Side-chain swaps in a nanobody designed against a bacterial PHA accumulation regulator

The target is a bacterial PHA accumulation regulator DNA-binding N-terminal domain-containing protein, or possibly one domain of it: MLEEKGTLPFGIERDGAVHRKYTLREQLVCDAIEVFDSDDAERAGKSDSFFGVCVMAQRLSVDGIPQEEITTALLMTMRQTDFNELAAADKRLEEKRRTFRGAAEAAAKAPDSVGEAGA

The starting binder is a 122-residue nanobody, numbered sequentially rather than by an antibody scheme: QVQLQESGGGLVQPGGSLRLSCSASGSTNIIGLMGWYRQALGKQRELVANISLGGRTKYIDSVKGRFTISRDNAKNMVYLQMNSLKPEDTAVYFCNAFVIIFGGSAYPLGYWGQGTQVTVSS

Predicted starting complex, target first:
Amino acid sequence: MLEEKGTLPFGIERDGAVHRKYTLREQLVCDAIEVFDSDDAERAGKSDSFFGVCVMAQRLSVDGIPQEEITTALLMTMRQTDFNELAAADKRLEEKRRTFRGAAEAAAKAPDSVGEAGA
Amino acid sequence: QVQLQESGGGLVQPGGSLRLSCSASGSTNIIGLMGWYRQALGKQRELVANISLGGRTKYIDSVKGRFTISRDNAKNMVYLQMNSLKPEDTAVYFCNAFVIIFGGSAYPLGYWGQGTQVTVSS
Repeated sequence: MLEEKGTLPFGIERDGAVHRKYTLREQLVCDAIEVFDSDDAERAGKSDSFFGVCVMAQRLSVDGIPQEEITTALLMTMRQTDFNELAAADKRLEEKRRTFRGAAEAAAKAPDSVGEAGA
Repeated sequence: QVQLQESGGGLVQPGGSLRLSCSASGSTNIIGLMGWYRQALGKQRELVANISLGGRTKYIDSVKGRFTISRDNAKNMVYLQMNSLKPEDTAVYFCNAFVIIFGGSAYPLGYWGQGTQVTVSS
């Protein structure tokens, strides 16, 4: 499973502590389905932007914050600078996915195994 | 392309019942949310009820306890059982579905039926 790790510029406050280290995993099929099983379903159906935040909440983890607290509501309260970091991480994850696919296709065409390609 | 077809509308006396049906056909992967909206003459279209793939339901307050939404995932059908009908329930009822489109990033795409008239009059 592909992931991107990083540090939120400001971080999320919980019980007086600020949590900044995050992992963003690649999107899975279940992420979109679970949005429609939630209280956010109607709004998510009508707004691509809001749908995207809901899916982001499924994919994000933050060190020191229980996963059940990483909700759409929490993400909607993030400072724009912190959310921009997540958006940038998502872009890096997409580029990493394309680089990984290109290396896999090159390895499939080569007679011998090809070493791991760098990012 | 998903096509939605409603049936079951008609004329009924106050206190009566109707059951609306909507079938979804065409090339569909997963329909995440299905539901019913209504539009009375001169009014904006409003939600009546919806139901998720997992069976989670939502109703507007004015129909709670009188209307029941249900879904048959195997047949891609959604139903609205309307009991204790009132003149204020008179409207065109539209089937709605949000289909999840999978590709690079998943996104929703909404579809609407043509509507079926429900008239409640003494």

The site is mostly helical. The target's Val29, Ala32, Ile33, Phe36, Ala41, Gly45 and Phe51 form a nonpolar surface, bordered by Asp37, Ser38, Asp39, Glu42, Lys46 and Asp48. The nanobody covers the nonpolar part with CDR1 and CDR3, while CDR2 and the framework residue Tyr37 meet the polar edge. All structures and binding effects here are computed estimates that experiments would have to confirm. Each design is made from the running best and compared with it, and swaps always refer to the binder.

The first design combines L33Q, G54T and F98Y. Leu33 in CDR1 rests against the target's Phe36 and Ala41, Gly54 in CDR2 hydrogen-bonds through its backbone to target Asp37, and Phe98 in CDR3 lies against target Phe36 and Gly45. The set is predicted to diminish binding severely, and no reliable pose emerges. A polar glutamine may suit the nonpolar patch poorly, though the three effects cannot be separated.

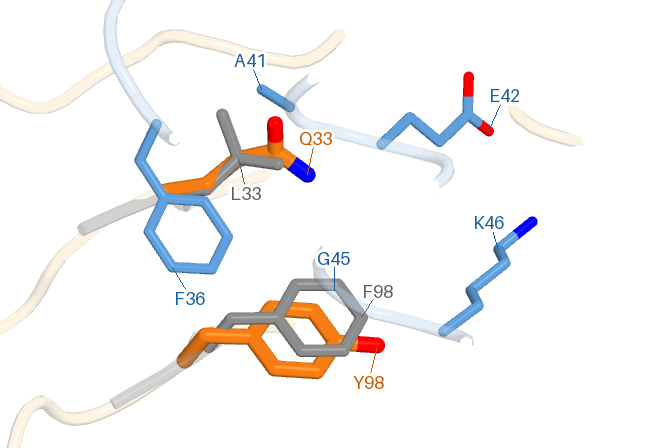
F98Y and L33Q are laid onto the earlier pose near target Phe36, Ala41 and Gly45, with old side chains gray, new ones orange and target residues blue. These views use one predicted model apiece and draw its polar contacts as dashes; the text counts only contacts that most of the models share.

The second design makes F98Y, F102A and A106G, all in CDR3. Phe98 meets the target's Phe36 and Gly45, Phe102 leans on its Val29, and Ala106 grazes its Gln27, Ala32 and Phe51. This version is predicted to bind far more weakly, with its placement uncertain. Alanine removes nonpolar surface and glycine adds flexibility, so the loop may hold its shape less well.

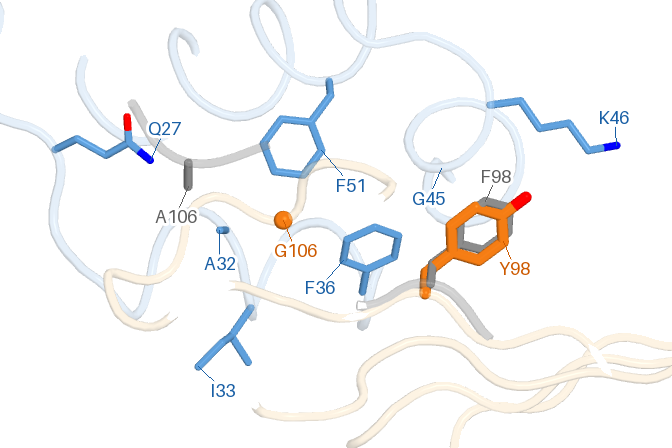
F98Y and A106G are overlaid on the earlier pose beside target Ala32, Phe36 and Phe51.

The third design pairs G54L with F102P, replacing the glycine that bonds to target Asp37 and the ring that covers target Val29. The pair is computed to be strongly unfavorable. Without a trustworthy model of the complex, contacts cannot explain why.

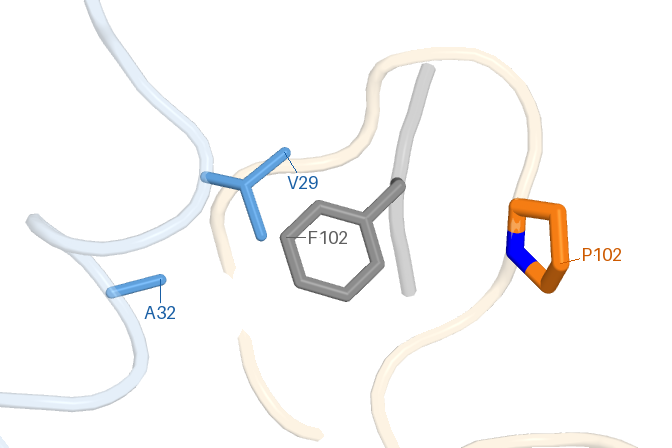
F102P is overlaid on the earlier pose near target Val29 and Ala32.

In the fourth design, S105T and A106W alter neighboring CDR3 residues. Both originals brush the target's Gln27, and Ala106 also skims its Ala32 and Phe51. The swaps are predicted to be very damaging and leave the binding geometry unresolved. Tryptophan may be too bulky for the space alanine occupies.

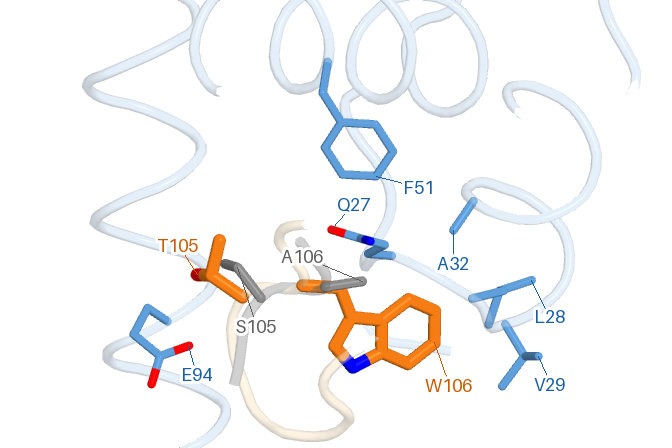
A106W and S105T are shown with target Gln27, Ala32, Phe51 and Glu94.

The fifth design carries N29G, F98Y and S105Y. Asn29 in CDR1 has no lasting contact, Phe98 sits against target Phe36 and Gly45, and Ser105 just reaches target Gln27. Binding is predicted to be much weaker, with no dependable pose. F98Y recurs among these losses, but always with other swaps, so it cannot be singled out.

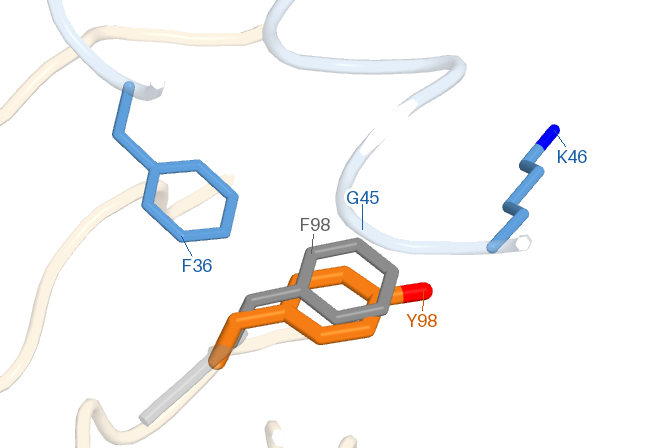
F98Y is overlaid on the earlier pose beside target Phe36, Gly45 and Lys46.

The sixth design introduces N50T, S105D and P108M. Asn50 in CDR2 lightly touches target Glu42, Ser105 brushes target Gln27, and Pro108 in CDR3 nestles against target Phe36, Gly45 and Phe51. The combination is computed to be highly unfavorable and cannot be placed with confidence. Losing proline may loosen the loop, and aspartate brings negative charge toward an already acidic protein.

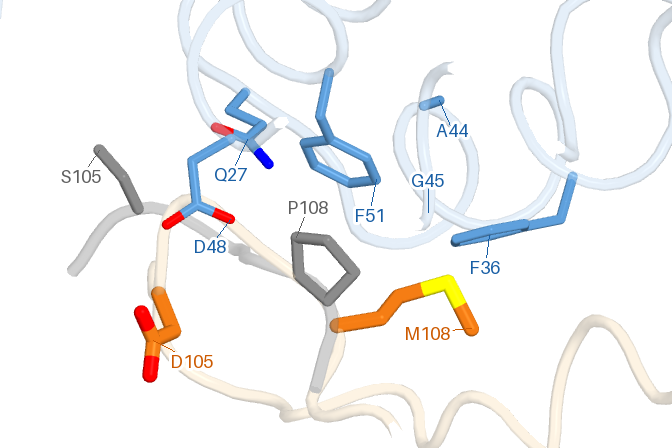
P108M and S105D are overlaid on the earlier pose near target Gln27, Phe36 and Phe51.

The seventh design makes L33N, I100L and F102S. Leu33 contacts the target's Phe36 and Ala41, Ile100 its Ala32, Ile33 and Phe36, and Phe102 its Val29. These swaps are predicted to diminish binding sharply, and no convincing complex forms. Two greasy side chains become small and polar, plausibly leaving the nonpolar surface poorly covered.

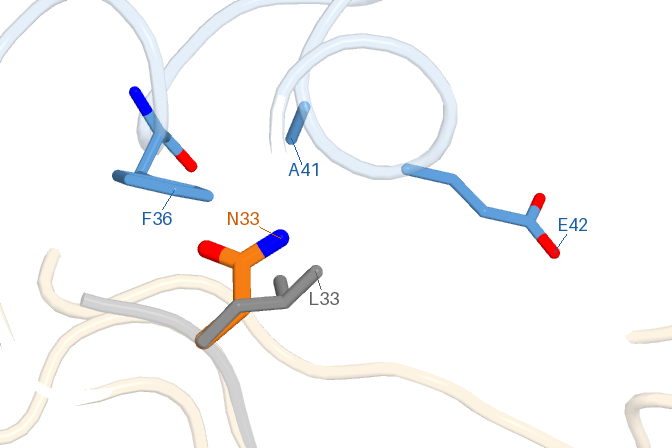
L33N is overlaid on the earlier pose next to target Phe36, Ala41 and Glu42.

The eighth design combines G32A, F98Y and S105H. Gly32 in CDR1 only skims target Phe36, Phe98 lies against target Phe36 and Gly45, and Ser105 grazes target Gln27. This design is predicted to bind more tightly and becomes the running best, with all three swaps carried forward. The new alanine presses its methyl group against Phe36, Tyr98 keeps the old ring's contacts, and His105 hydrogen-bonds to target Asp90 while resting on target Glu94. The hydrogen bond to target Glu42 passes from the binder's Tyr37 to its Asn50, and the backbone of its Gly104 bonds to target Arg97. Fuller packing and the added polar contacts could both contribute. Evidently F98Y can be accommodated in the right company.

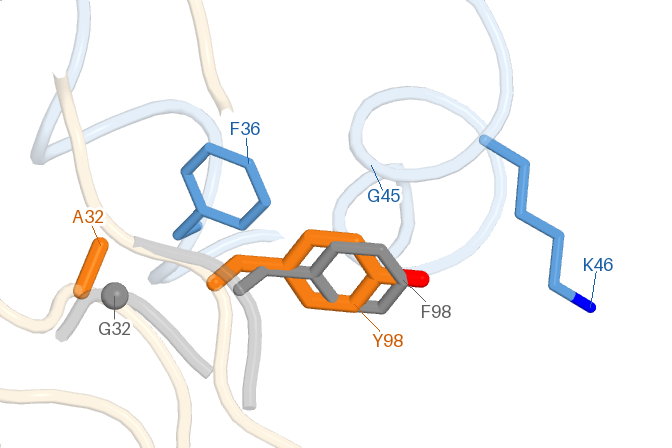
F98Y and G32A are shown with target Phe36, Gly45 and Lys46.

The ninth design makes L33Y and Y107F. Leu33 sits against target Phe36 and Ala41, while Tyr107 in CDR3 makes slight contact with target Phe51. The pair is predicted to be severely damaging, leaving no credible pose. Glutamine, asparagine and tyrosine at binder position 33 have now each accompanied a large loss, suggesting a need for leucine's size and nonpolar character, although none was tested alone.

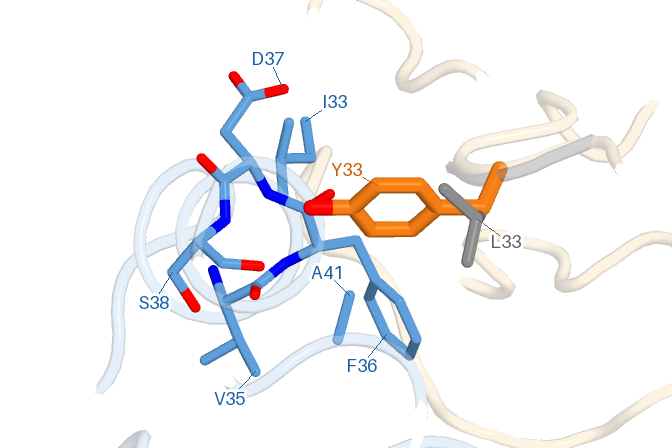
L33Y is overlaid on the earlier pose among target Ile33, Phe36, Asp37 and Ala41.

The tenth design joins N29G and G54L. Asn29 has no steady partner, and Gly54 by now only brushes target Asp37. The swaps are predicted to boost binding greatly, and both enter the running best. Leu54 settles against the target's Ile33 and Asp37, Gly29 makes no stable contact, and the Gly104 bond to target Arg97 disappears. Leucine's added nonpolar coverage is the likeliest explanation, though the glycine could help by reshaping CDR1. Both swaps appeared earlier in designs predicted to be far weaker, so their value seems to depend on the surrounding sequence.

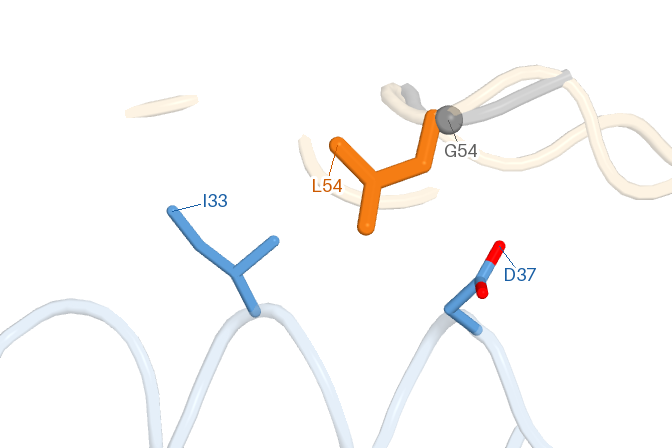
G54L is shown beside target Ile33 and Asp37.

The eleventh design makes I30W and H105R. Ile30 in CDR1 contacts target Ile33, and His105 hydrogen-bonds to target Asp90. The result is computed to be unfavorable. Trp30 still meets Ile33, but the binder's Leu53 loses its contact there. Arg105 forms a salt bridge with Asp90 yet also approaches the target's positively charged Arg59. Repulsion, or crowding by the tryptophan, may outweigh the salt bridge.

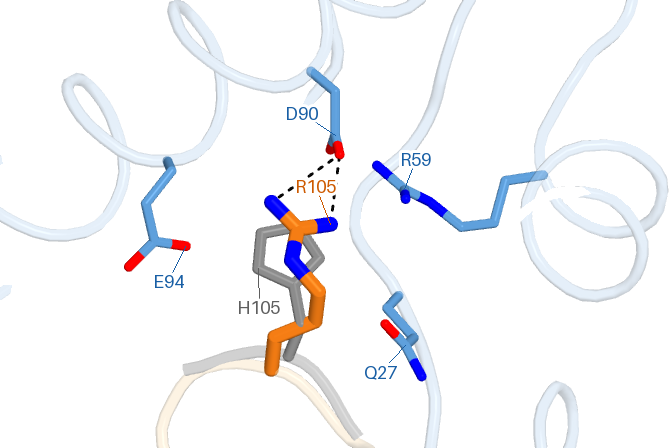
H105R is shown with target Arg59, Asp90 and Glu94.

The twelfth design changes CDR3 with F102P, H105S and A106P. Phe102 covers target Val29, His105 bonds to target Asp90, and Ala106 grazes target Gln27, Ala32 and Phe51. The set is predicted to be advantageous and is carried into the running best. Pro102 keeps the Val29 contact, Ser105 has no steady partner, and Pro106 skims Gln27 and Phe51. The binder's Tyr107 now rests on target Asp48 and its Tyr37 on target Lys46, while Ile100 leaves target Phe36. Proline restricts the backbone, so the two together may hold the loop in a useful shape, something F102P did not achieve alongside G54L in the third design.

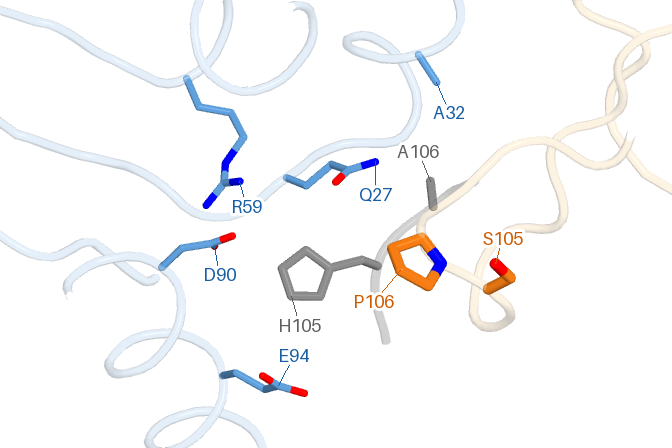
A106P and H105S are shown near target Gln27, Ala32, Asp90 and Glu94.

The thirteenth design makes L54G and G104P. Leu54 lies against target Ile33 and Asp37, and Gly104 has no stable contact. This version is predicted to bind far more weakly. Gly54 only brushes Asp37, and Pro104 just reaches target Arg97. Binder Pro102 loses target Val29, and binder Tyr37 loses target Glu42 and Lys46, with binder Asn50 and Lys58 engaging Glu42 instead. This supports a role for Leu54, although another proline may also distort CDR3.

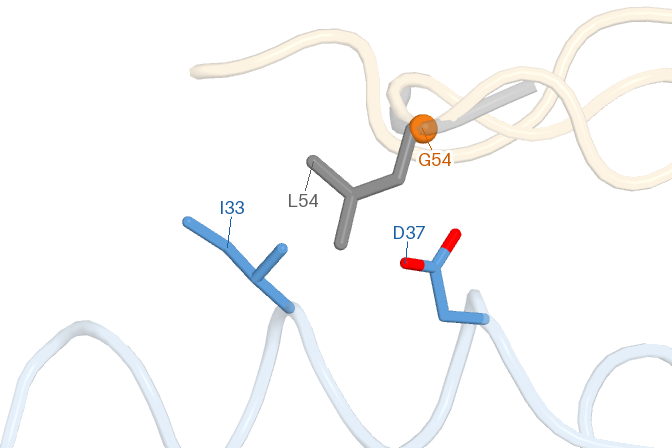
L54G is shown beside target Ile33 and Asp37.

The fourteenth design pairs G55A and R56K in CDR2. Gly55 skims target Asp37, while Arg56 lies along target Asp37 and Ser38 and forms a salt bridge with target Asp39. The swaps are predicted to be tolerated, with essentially unchanged binding, so the running best stands. Lys56 keeps the salt bridge and the Asp37 contact, Ala55 has no steady partner, and binder Leu53 slips off target Ile33. Positive charge probably matters more here than which residue supplies it.

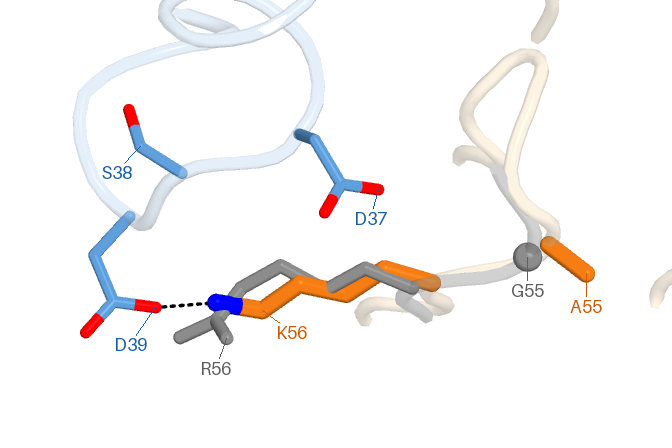
R56K and G55A are shown with target Asp37, Ser38 and Asp39.

The fifteenth design makes L53I, L54D and R56Q. Both leucines contact target Ile33, Leu54 also meets target Asp37, and Arg56 pairs with target Asp39. The set is computed to be strongly unfavorable, with no reliable binding arrangement. It adds a negative charge and removes a positive one beside two target aspartates, so repulsion and lost nonpolar contact are plausible causes.

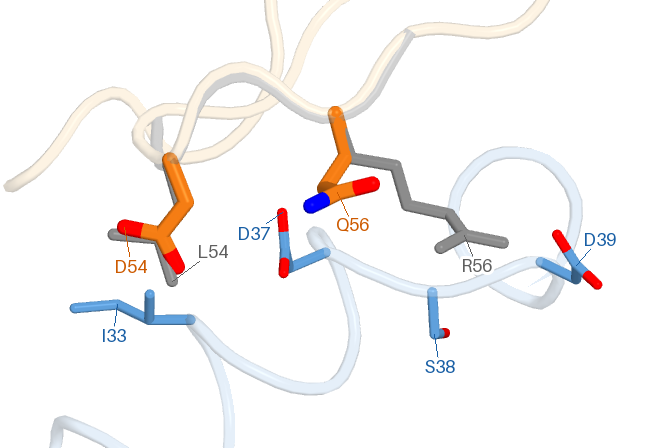
R56Q and L54D are overlaid on the earlier pose near target Ile33, Asp37 and Asp39.

The sixteenth design combines L53I, Y98D and P102T. Leu53 touches the target's Ile33, Tyr98 its Phe36 and Gly45, and Pro102 its Val29. These swaps are predicted to diminish binding drastically, and the pose is uncertain. Trading an aromatic ring for a charge against Phe36 is the chief suspect, though L53I also appeared in the preceding design.

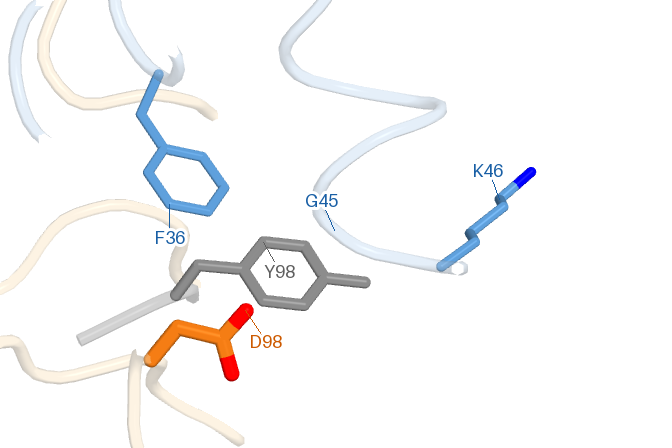
Y98D is shown with target Phe36, Gly45 and Lys46.

The seventeenth design applies P102F and P106A, restoring the starting residues where Pro102 meets target Val29 and Pro106 skims target Gln27 and Phe51. It is predicted to bind more weakly. Phe102 still covers Val29, Ala106 again grazes target Ala32, and binder Ile100 regains target Phe36. However, binder Tyr107 leaves target Asp48, and binder Tyr37 loses target Lys46 and yields its Glu42 bond to binder Asn50. Because Ser105 is unchanged, this isolates a benefit from the prolines as a pair, without showing which matters more.

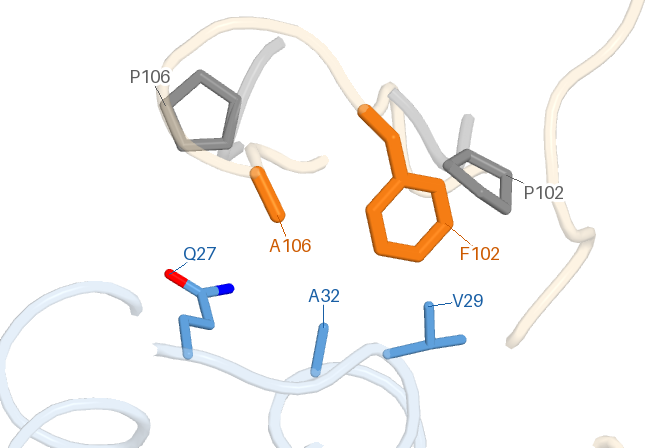
P106A and P102F are shown near target Gln27, Val29 and Ala32.

The eighteenth design makes L54M, P106D and P108Y. Leu54 contacts the target's Ile33 and Asp37, Pro106 brushes its Gln27 and Phe51, and Pro108 rests on its Phe36 and Phe51. The combination is predicted to be damaging. Tyr108 keeps those contacts, adds target Gly45, and hydrogen-bonds to target Asp48 and the backbone of target Ala44. But Met54 misses Ile33, Asp106 has no steady partner, and binder Tyr37, Pro102 and Tyr107 lose their links to target Glu42, Val29 and Asp48, respectively. The local gains apparently fail to repay the disruption elsewhere.

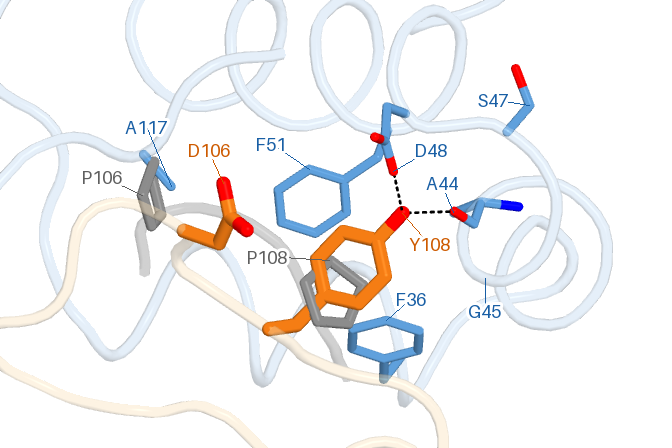
P108Y and P106D are shown near target Phe36, Ala44, Asp48 and Phe51.

The twelfth design is therefore the overall best. It differs from the start by N29G, G32A, G54L, F98Y, F102P and A106P, has a confidently modelled interface, and is predicted to bind far more tightly.

Its sequence is: QVQLQESGGGLVQPGGSLRLSCSASGSTGIIALMGWYRQALGKQRELVANISLLGRTKYIDSVKGRFTISRDNAKNMVYLQMNSLKPEDTAVYFCNAYVIIPGGSPYPLGYWGQGTQVTVSS

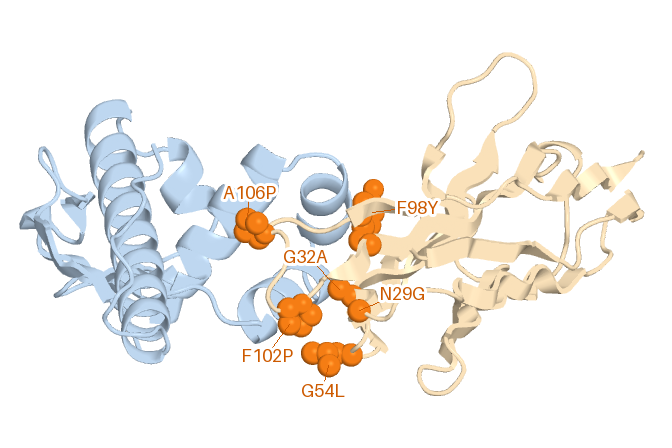
The final complex shows the target in pale blue and the binder in pale orange, with side chains that differ from the start as orange spheres.

The predictions favor close nonpolar coverage of the target's Phe36 and Ile33. Around Phe36, that means a small alanine at binder position 32, leucine at 33, an aromatic ring at 98 and proline at 108. Over Ile33, it means the binder's Leu53, Leu54 and Ile100. In CDR3, prolines at 102 and 106 are favored together, with Pro102 on target Val29 and Tyr107 against target Asp48 and Phe51. At the polar edge, the preferred design keeps binder Ser52 bonded to target Asp37, binder Tyr37 bonded to target Glu42, and a positive side chain at 56, where arginine or lysine can pair with target Asp39.

The predictions disfavor polar or oversized replacements for Leu33, aspartate at binder positions 54 and 98, tryptophan at 106, and new polar contacts gained at the expense of existing packing. These warnings come from combined swaps, so they are provisional, and a swap from a design predicted to be weak may deserve another try in a different background.